The starting design is a nanobody that uses CDR2 and CDR3 to sit against a helix, a loop and a strand of an antibiotic biosynthesis monooxygenase from Propionibacteriales. Every structure and outcome here is a computed prediction, and none comes from an experiment.

Target sequence: MEGHGIVLFVSFTARPGRAQDLQEELLALSEASLREPGCHAYLVHADLEDESRVWLYEHWASEEALHEHDQTAHVAAFVAKLPKLTEAGFDRWETALVRPD

Starting nanobody: QVQLQESGGGLVQAGGSLRLSCAASGRTSSLGAVGWFRQAPGKEREFVATIARIADGTYYTDSVKGRFTISRDNAKNTVYLQMNSLKPDDTAVYYCAAAPRYSSSLTTPEKVAYWGQGTQVTVSS

A model of the two together, with the target as the first chain:
């Protein structure tokens, strides 16, 4: 995990009619998260086939940076809004880059 | 493996309160959201409340909002369900449930990786 940090792939399913609201909240979350020292990337992606699906790509410098991010007020504020935006919250996979050699 | 053990069920009069506990043991770092489902006689198992691993996000089924509160004590690997203002319709077997680590919510039985054995809650009129 050390040298390359941690990459997150996150999937949200918006409630009917709420996909744009979810995207706007995620863009606000991205802006705040990018100001954190350990944030290398925080990208919001719309699914090209399922209009209710929104993806998030995150890249954190370390496990410590990710842990600190999860404890921030801007994450807590976003999570508090999730029941109005999604039926099931989100799924989040934590990964490490596999490098050649 | 993860094991979930419920406690705190019992008989209570309508209007009363109970607090359920779900203690997790084993490889608890593999868990995502943890929560509660219930099954009344003759009905399917239904979602009650869940608490996410991240920022303790909570979700409740509509019939319990304002009356039930889910919380977590990470030091004890225990999730609680405080049930206030109990009604006869709340009578059911209550099951603790845990999702895989990637899942931040647990509102459907299909996402459950581990179930507890259940604890009976009976609310008399």
């Amino acid at each position: 995990m050390e040298g390359h940090g941690i990459v997150l792939f996150v999937s949200f399913t918006a409630r009917p009619g709420r996909a744009q609201d979810l995207q706007e909240e995620l863009l606000a979350l991205s802006e705040a998260s990018l100001r954190e020292p350990g944030c290398h990337a925080y990208l919001v992606h719309a699914d090209l086939e399922d209009e209710s699906r929104v993806w998030l790509y995150e890249h954190w410098a370390s496990e410590e940076a990710l842990h600190e991010h999860d404890q921030t007020a801007h994450v807590a504020a976003f999570v508090a809004k999730l029941p109005k935006l999604t039926e099931a919250g989100f799924d989040r996979w934590e990964t490490a880059l596999v490098r050649p050699d | 493996q993860v094991q979930l053990q419920e406690s705190g069920g019992g008989l209570v009069q309508a209007g009363g309160s109970l607090r359920l506990s779900c203690a997790a043991s084993g490889r608890t770092s593999s868990l995502g959201a943890v929560g509660w489902f219930r099954q009344a006689p003759g009905k399917e198992r239904e979602f009650v409340a869940t608490i996410a691993r991240i920022a303790d996000g909570t979700y409740y089924t509509d019939s319990v909002k304002g009356r039930f509160t889910i919380s977590r004590d990470n030091a004890k690997n225990t999730v609680y369900l405080q049930m206030n203002s109990l009604k006869p319709d709340d009578t059911a077997v209550y099951y603790c449930a845990a999702a895989p680590r990637y899942s931040s919510s647990l509102t459907t039985p299909e996402k459950v990786a581990y179930w507890g054995q259940g604890t009976q809650v009976t609310v008399s009129s």

Numbering runs sequentially along each chain rather than by an antibody scheme. In CDR2, Ile54, Ala55 and Tyr59 rest on the target's helical surface, with Ile54 also reaching target Phe90 and Arg92. CDR3 runs beside the target's strand, where binder Tyr102 and Ser104 make backbone hydrogen bonds to Arg92 and Phe90. Binder Arg53 and Arg101 form salt bridges with target Glu94, and Lys111 with target Asp91. Each variant is compared with the best design so far, the parent sequence.

## Variant 1: R53S/S103T

Arg53 in CDR2 pairs with target Glu94 but lies near the like-charged target Arg92, while Ser103 in CDR3 grazes target Phe90 and Asp91. The variant scores far below the parent sequence. No reliable pose emerges, and either the removal of the salt bridge or threonine's added branch could be responsible.

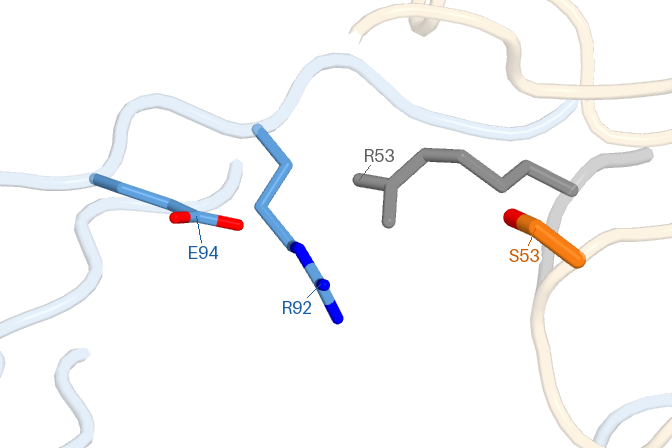
R53S beside target Arg92 and Glu94, with the old side chain in gray, the new one in orange and target residues in blue. Each close-up shows one of several predicted models, with close polar atoms joined by dashes; the text counts only contacts that most of the models share.

## Variant 2: R53S/T58P

The same Arg53 swap now comes with proline at CDR2's Thr58, which only brushes target Pro83. The predicted loss is large, and the docking is again uncertain. The shared R53S is a suspect, but proline also constrains the backbone and could distort the loop.

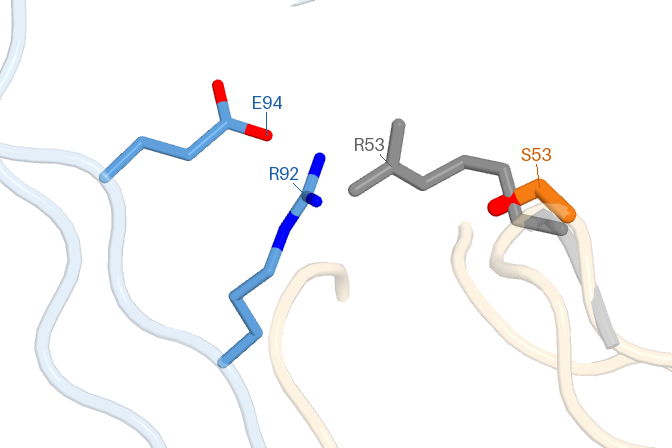
R53S laid onto the earlier design's pose, near target Arg92 and Glu94.

## Variant 3: Y59N

Tyr59 in CDR2 packs against target Leu82 and Pro83. Asparagine here is predicted to impair binding severely. The nanobody has no dependable placement, probably because a short amide cannot cover this nonpolar patch as a ring does.

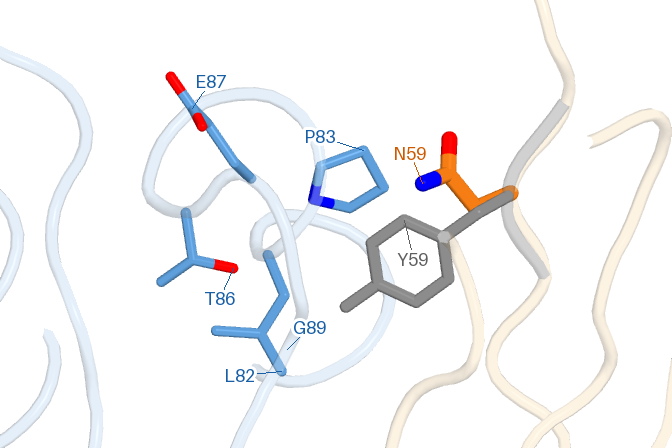
Y59N laid onto the earlier design's pose, with target Leu82, Pro83, Thr86, Glu87 and Gly89.

## Variant 4: G57R

CDR2's Gly57 makes only glancing contact with target Val79. By the score, arginine is far inferior. The pose becomes uncertain; there may be no room against the helix, or the loop may need a conformation that favors glycine.

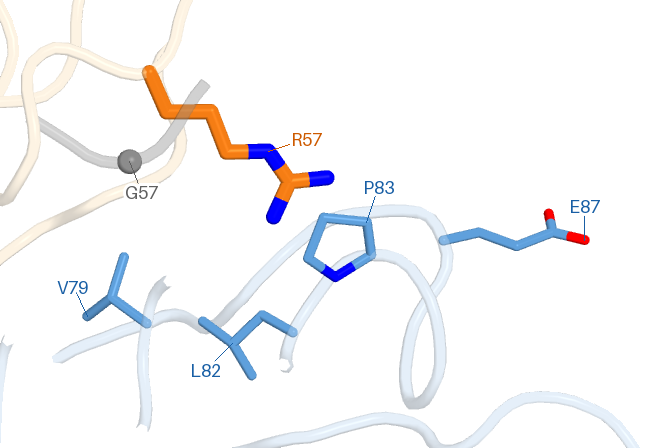
G57R with target Val79, Leu82, Pro83 and Glu87.

## Variant 5: G57Q/K111E

Gly57, beside target Val79, becomes glutamine, and CDR3's Lys111, the partner of target Asp91, becomes glutamate. Together the swaps are expected to hurt badly. No convincing complex forms in the model. Facing one acid with another is a plausible cause, though losing the glycine could be enough.

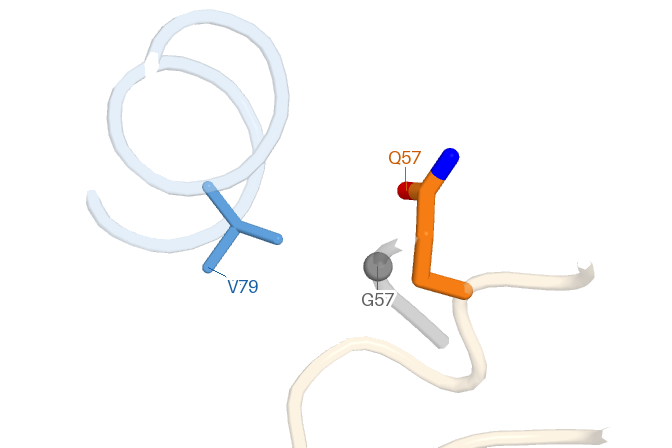
G57Q next to target Val79.

## Variant 6: S104M/K111R

In CDR3, Ser104 packs on target Phe90 and hydrogen-bonds to its backbone through both main chain and side chain, while Lys111 pairs with target Asp91. This variant scores above the parent sequence and replaces it.

Met104 gives up the side-chain hydrogen bond but keeps the main-chain one, and packs on both Phe90 and Arg92 of the target, which binder Ile54 releases. Arg111 retains the salt bridge. Binder Tyr59 also gains hydrogen bonds to target Thr86 and the Gly89 backbone. More nonpolar contact at 104 may help, as may arginine's broader charged group, but the two cannot be separated.

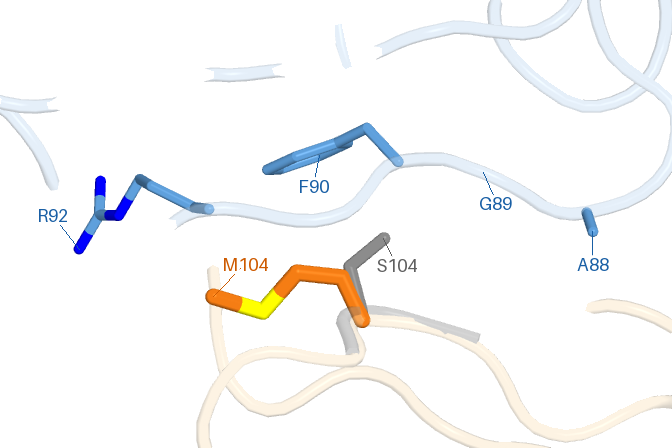
S104M with target Ala88, Gly89, Phe90 and Arg92.

## Variant 7: R53A/Y102H

Binder Arg53 still bridges to target Glu94 near Arg92. Tyr102 in CDR3 packs on target Asp91 and Trp93 and pairs with the Arg92 backbone. The result is a predicted loss.

Ala53 makes no lasting contact, and His102 keeps the backbone bond and Trp93 but no longer packs on Asp91. Binder Ile54 returns to target Phe90 and Arg92, and Ser103 gains a hydrogen bond to target Asp91. These apparently do not offset the missing salt bridge, the smaller ring, or both.

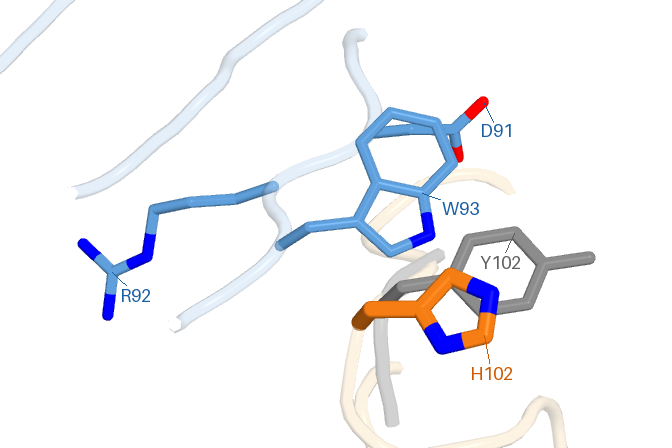
Y102H with target Asp91, Arg92 and Trp93.

## Variant 8: Y102N

Here binder Tyr102, lying across target Asp91 and Trp93, changes alone. The variant is inferior by the score. Asn102 holds the backbone bond and the Trp93 contact but loses the packing on Asp91, suggesting that side-chain coverage matters. Elsewhere, binder Ile54 regains target Phe90, and binder Lys65 comes near the like-charged target Arg15.

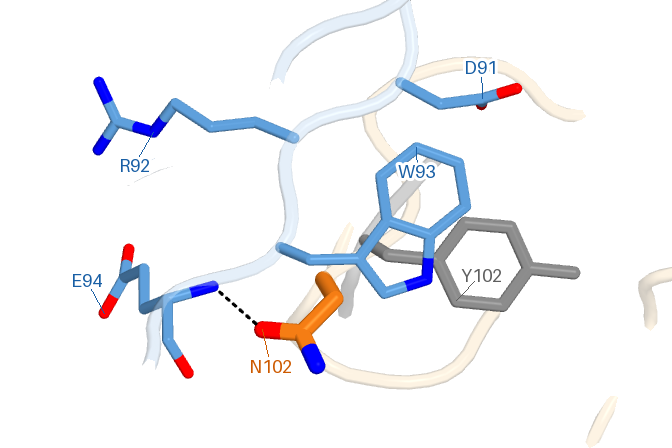
Y102N with target Asp91, Arg92, Trp93 and Glu94.

## Variant 9: Y59S/Y102I

Binder Tyr59 now covers target Pro83 and Glu87 through Gly89, with hydrogen bonds to Thr86 and Gly89; Tyr102 covers target Asp91 and Trp93. Replacing both is predicted to impair binding greatly. The pose is unresolved, plausibly because each loop loses an aromatic anchor.

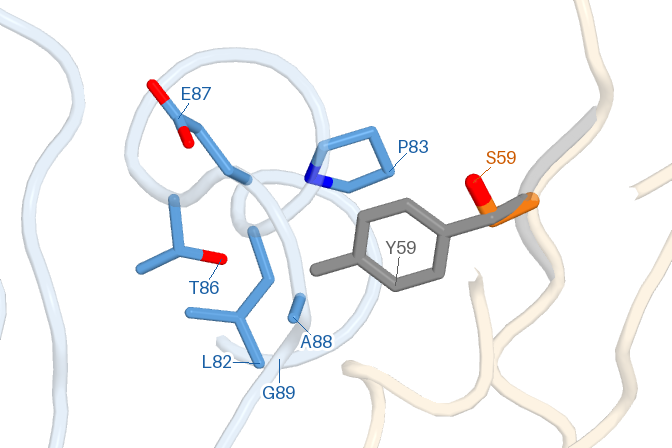
Y59S laid onto the earlier design's pose, with target Leu82, Pro83 and Thr86 through Gly89.

## Variant 10: S103T/S105R

In CDR3, Ser103 lightly touches target Phe90 and Asp91, and Ser105 packs on target Ala88 and hydrogen-bonds to its backbone. The pair scores far below the parent sequence, leaving no trustworthy pose. Arginine may be too large for serine's close approach to the target loop, though S103T, also present in the first variant, could contribute.

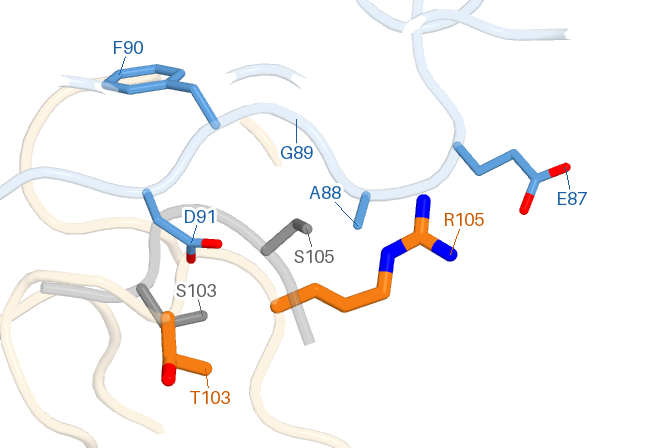
S105R and S103T with target Glu87 through Asp91.

## Variant 11: Y102W

Binder Tyr102, packed on target Asp91 and Trp93 and bonded to the Arg92 backbone, becomes tryptophan. The predicted gain is large, and the swap is carried forward. Trp102 has the same partners, while binder Ile54 recovers its packing on target Phe90 and Arg92. The larger indole probably covers the strand's surface more fully, consistent with asparagine's weaker showing.

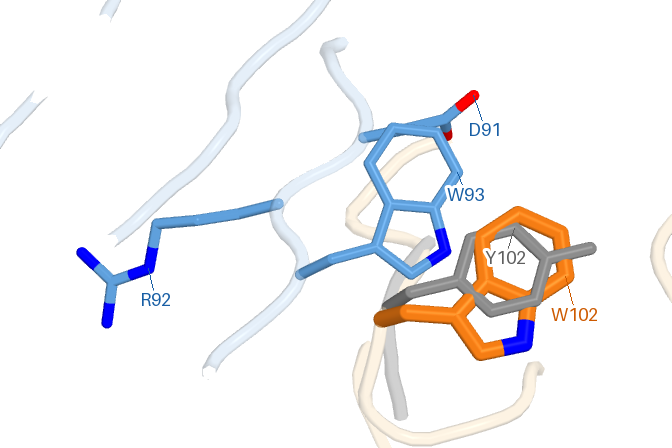
Y102W with target Asp91, Arg92 and Trp93.

## Variant 12: R111Y

Binder Arg111 forms the salt bridge to target Asp91. Tyrosine in its place is expected to hurt a great deal. The model finds no settled pose, which suggests that the positive charge matters and a neutral ring cannot stand in for it.

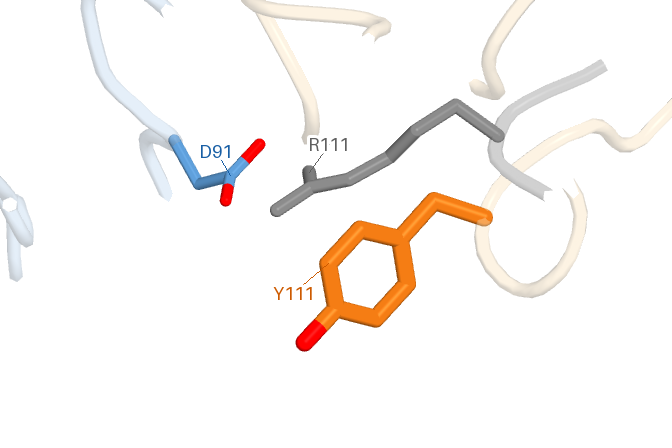
R111Y beside target Asp91.

## Variant 13: W102H

Binder Trp102 lies on target Asp91 and Trp93 and pairs with the Arg92 backbone. With histidine, the variant is far inferior by the score. His102 keeps all those partners, and binder Met104 packs on target Arg92 as Ile54 leaves it. The contacts alone do not explain the drop; a smaller, more polar ring presumably buries less surface.

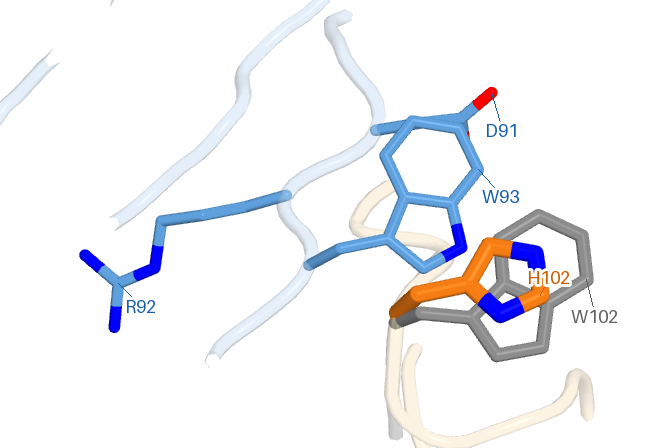
W102H with target Asp91, Arg92 and Trp93.

## Variant 14: I54W

Ile54 in CDR2 sits among target Asp70, Phe90 and Arg92. Tryptophan brings a large predicted loss. No clear docking remains, perhaps because the indole is too bulky for this space between helix and strand.

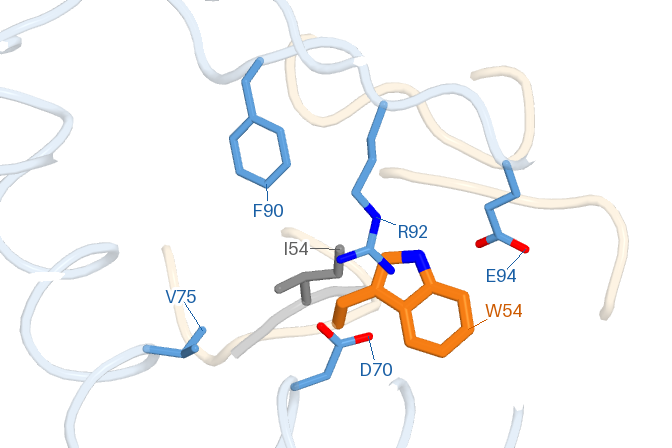
I54W laid onto the earlier design's pose, with target Asp70, Val75, Phe90, Arg92 and Glu94.

## Variant 15: A52L

Ala52 in CDR2 has no consistent contact with the target. Leucine is predicted to improve binding, and this becomes the parent sequence.

Leu52 just reaches target Phe90, while binder Arg53 loses its bridge to target Glu94 and Ile54 its packing on target Arg92. Those changes hardly account for a gain. Leucine may fill space near Phe90 or support the loop, and the Arg53 bridge appears dispensable in this setting.

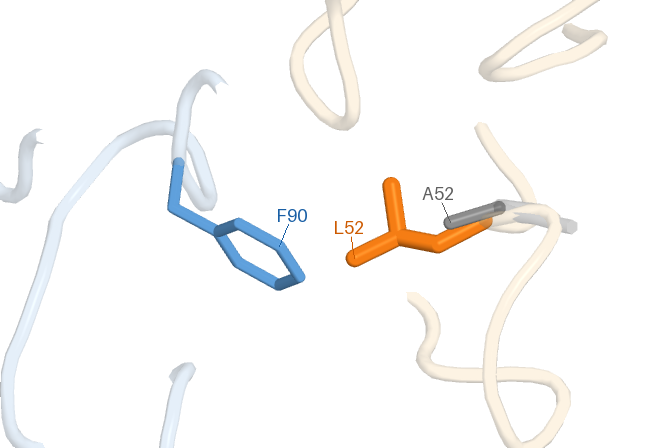
A52L near target Phe90.

## Variant 16: W102Y/M104G

Binder Trp102 packs on target Asp91 and Trp93, and Met104 on target Phe90 and Arg92. The double swap scores far below the parent sequence.

Both backbone hydrogen bonds survive, but neither new residue packs on the target. Binder Arg53 moves away from target Arg92, and Lys65 approaches target Arg15. Backbone pairing alone seems insufficient. Since tyrosine already scored well below tryptophan at 102, glycine's share is unclear.

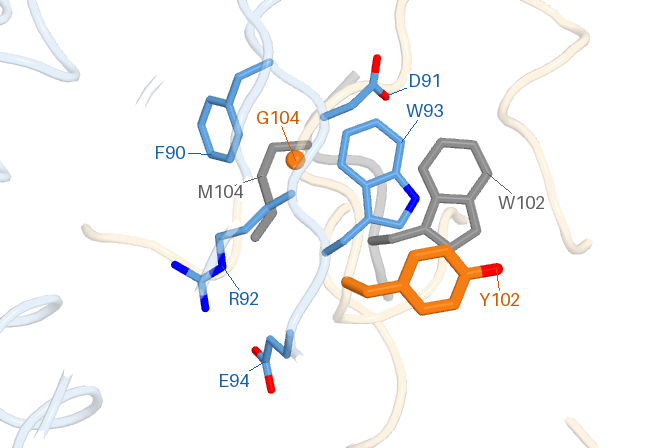
W102Y and M104G with target Phe90 through Glu94.

## Variant 17: T108D

Thr108 in CDR3 makes no regular contact with the target. Aspartate leaves the score essentially unchanged, and the parent sequence is kept. Asp108 finds no partner either, as would fit a position outside the interface.

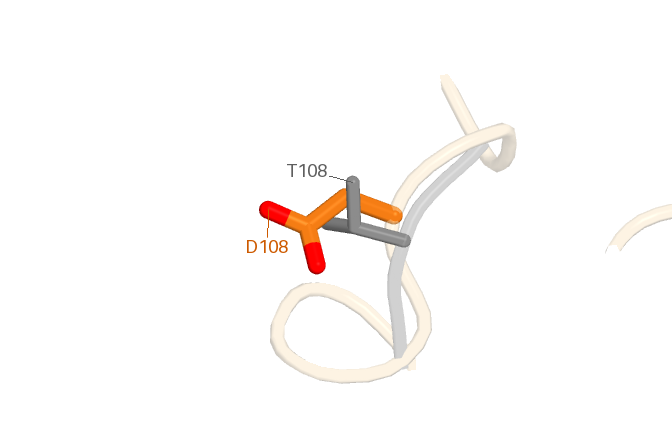
T108D, with no target residue close enough to be drawn.

## Variant 18: Y59V

Binder Tyr59 packs on target Leu82, Pro83 and Glu87 through Gly89, and hydrogen-bonds to Thr86 and the backbones of Leu82 and Gly89. Valine is predicted to impair binding sharply.

Val59 only skims target Pro83, and binder Thr107 loses its packing on target Ala88. Taken with the asparagine result, this suggests that the site needs tyrosine's reach, ring and hydroxyl, beyond simple polarity or hydrophobicity.

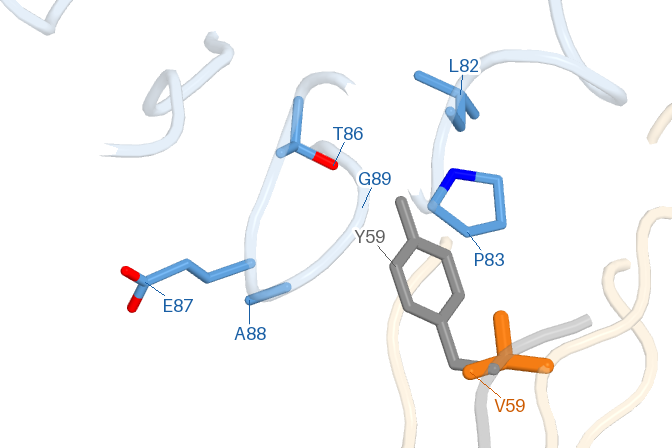
Y59V with target Leu82, Pro83 and Thr86 through Gly89.

## The resulting design

The best design is variant 15, which carries A52L/Y102W/S104M/K111R. It scores far above the starting nanobody, and its interface is predicted with confidence.

Final nanobody: QVQLQESGGGLVQAGGSLRLSCAASGRTSSLGAVGWFRQAPGKEREFVATILRIADGTYYTDSVKGRFTISRDNAKNTVYLQMNSLKPDDTAVYYCAAAPRWSMSLTTPERVAYWGQGTQVTVSS

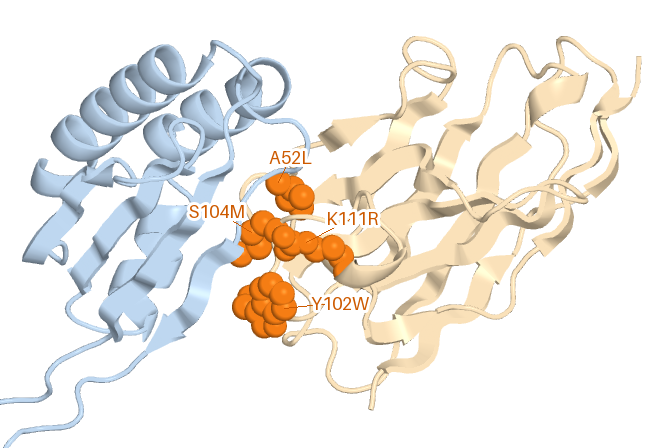
The whole final complex, with the target in pale blue, the binder in pale orange and side chains that differ from the start as orange spheres.

The predictions favor a CDR3 that pairs with the target backbone at Phe90 and Arg92 and covers that strand with substantial side chains. Tryptophan is the best residue tried at binder 102, over target Asp91 and Trp93. Methionine fits at 104, although its benefit is seen only together with Arg111. Positive residues at binder 111 and 101 meet target Asp91 and Glu94, with only 111 tested, and Ser105 sits close against target Ala88.

In CDR2, they favor tyrosine at 59, spanning target Leu82 to Gly89, and moderate aliphatic side chains at 52 and 54 near target Phe90. The unvaried Ala55 and Gly57, which no swap betters, stay small against the target helix. The changes to avoid are smaller residues at binder 59 or 102, loss of the positive charge at 111, and bulk at 54, 57 and possibly 105. Replacing Arg53 or Ser103 also warrants caution, though neither is tested alone.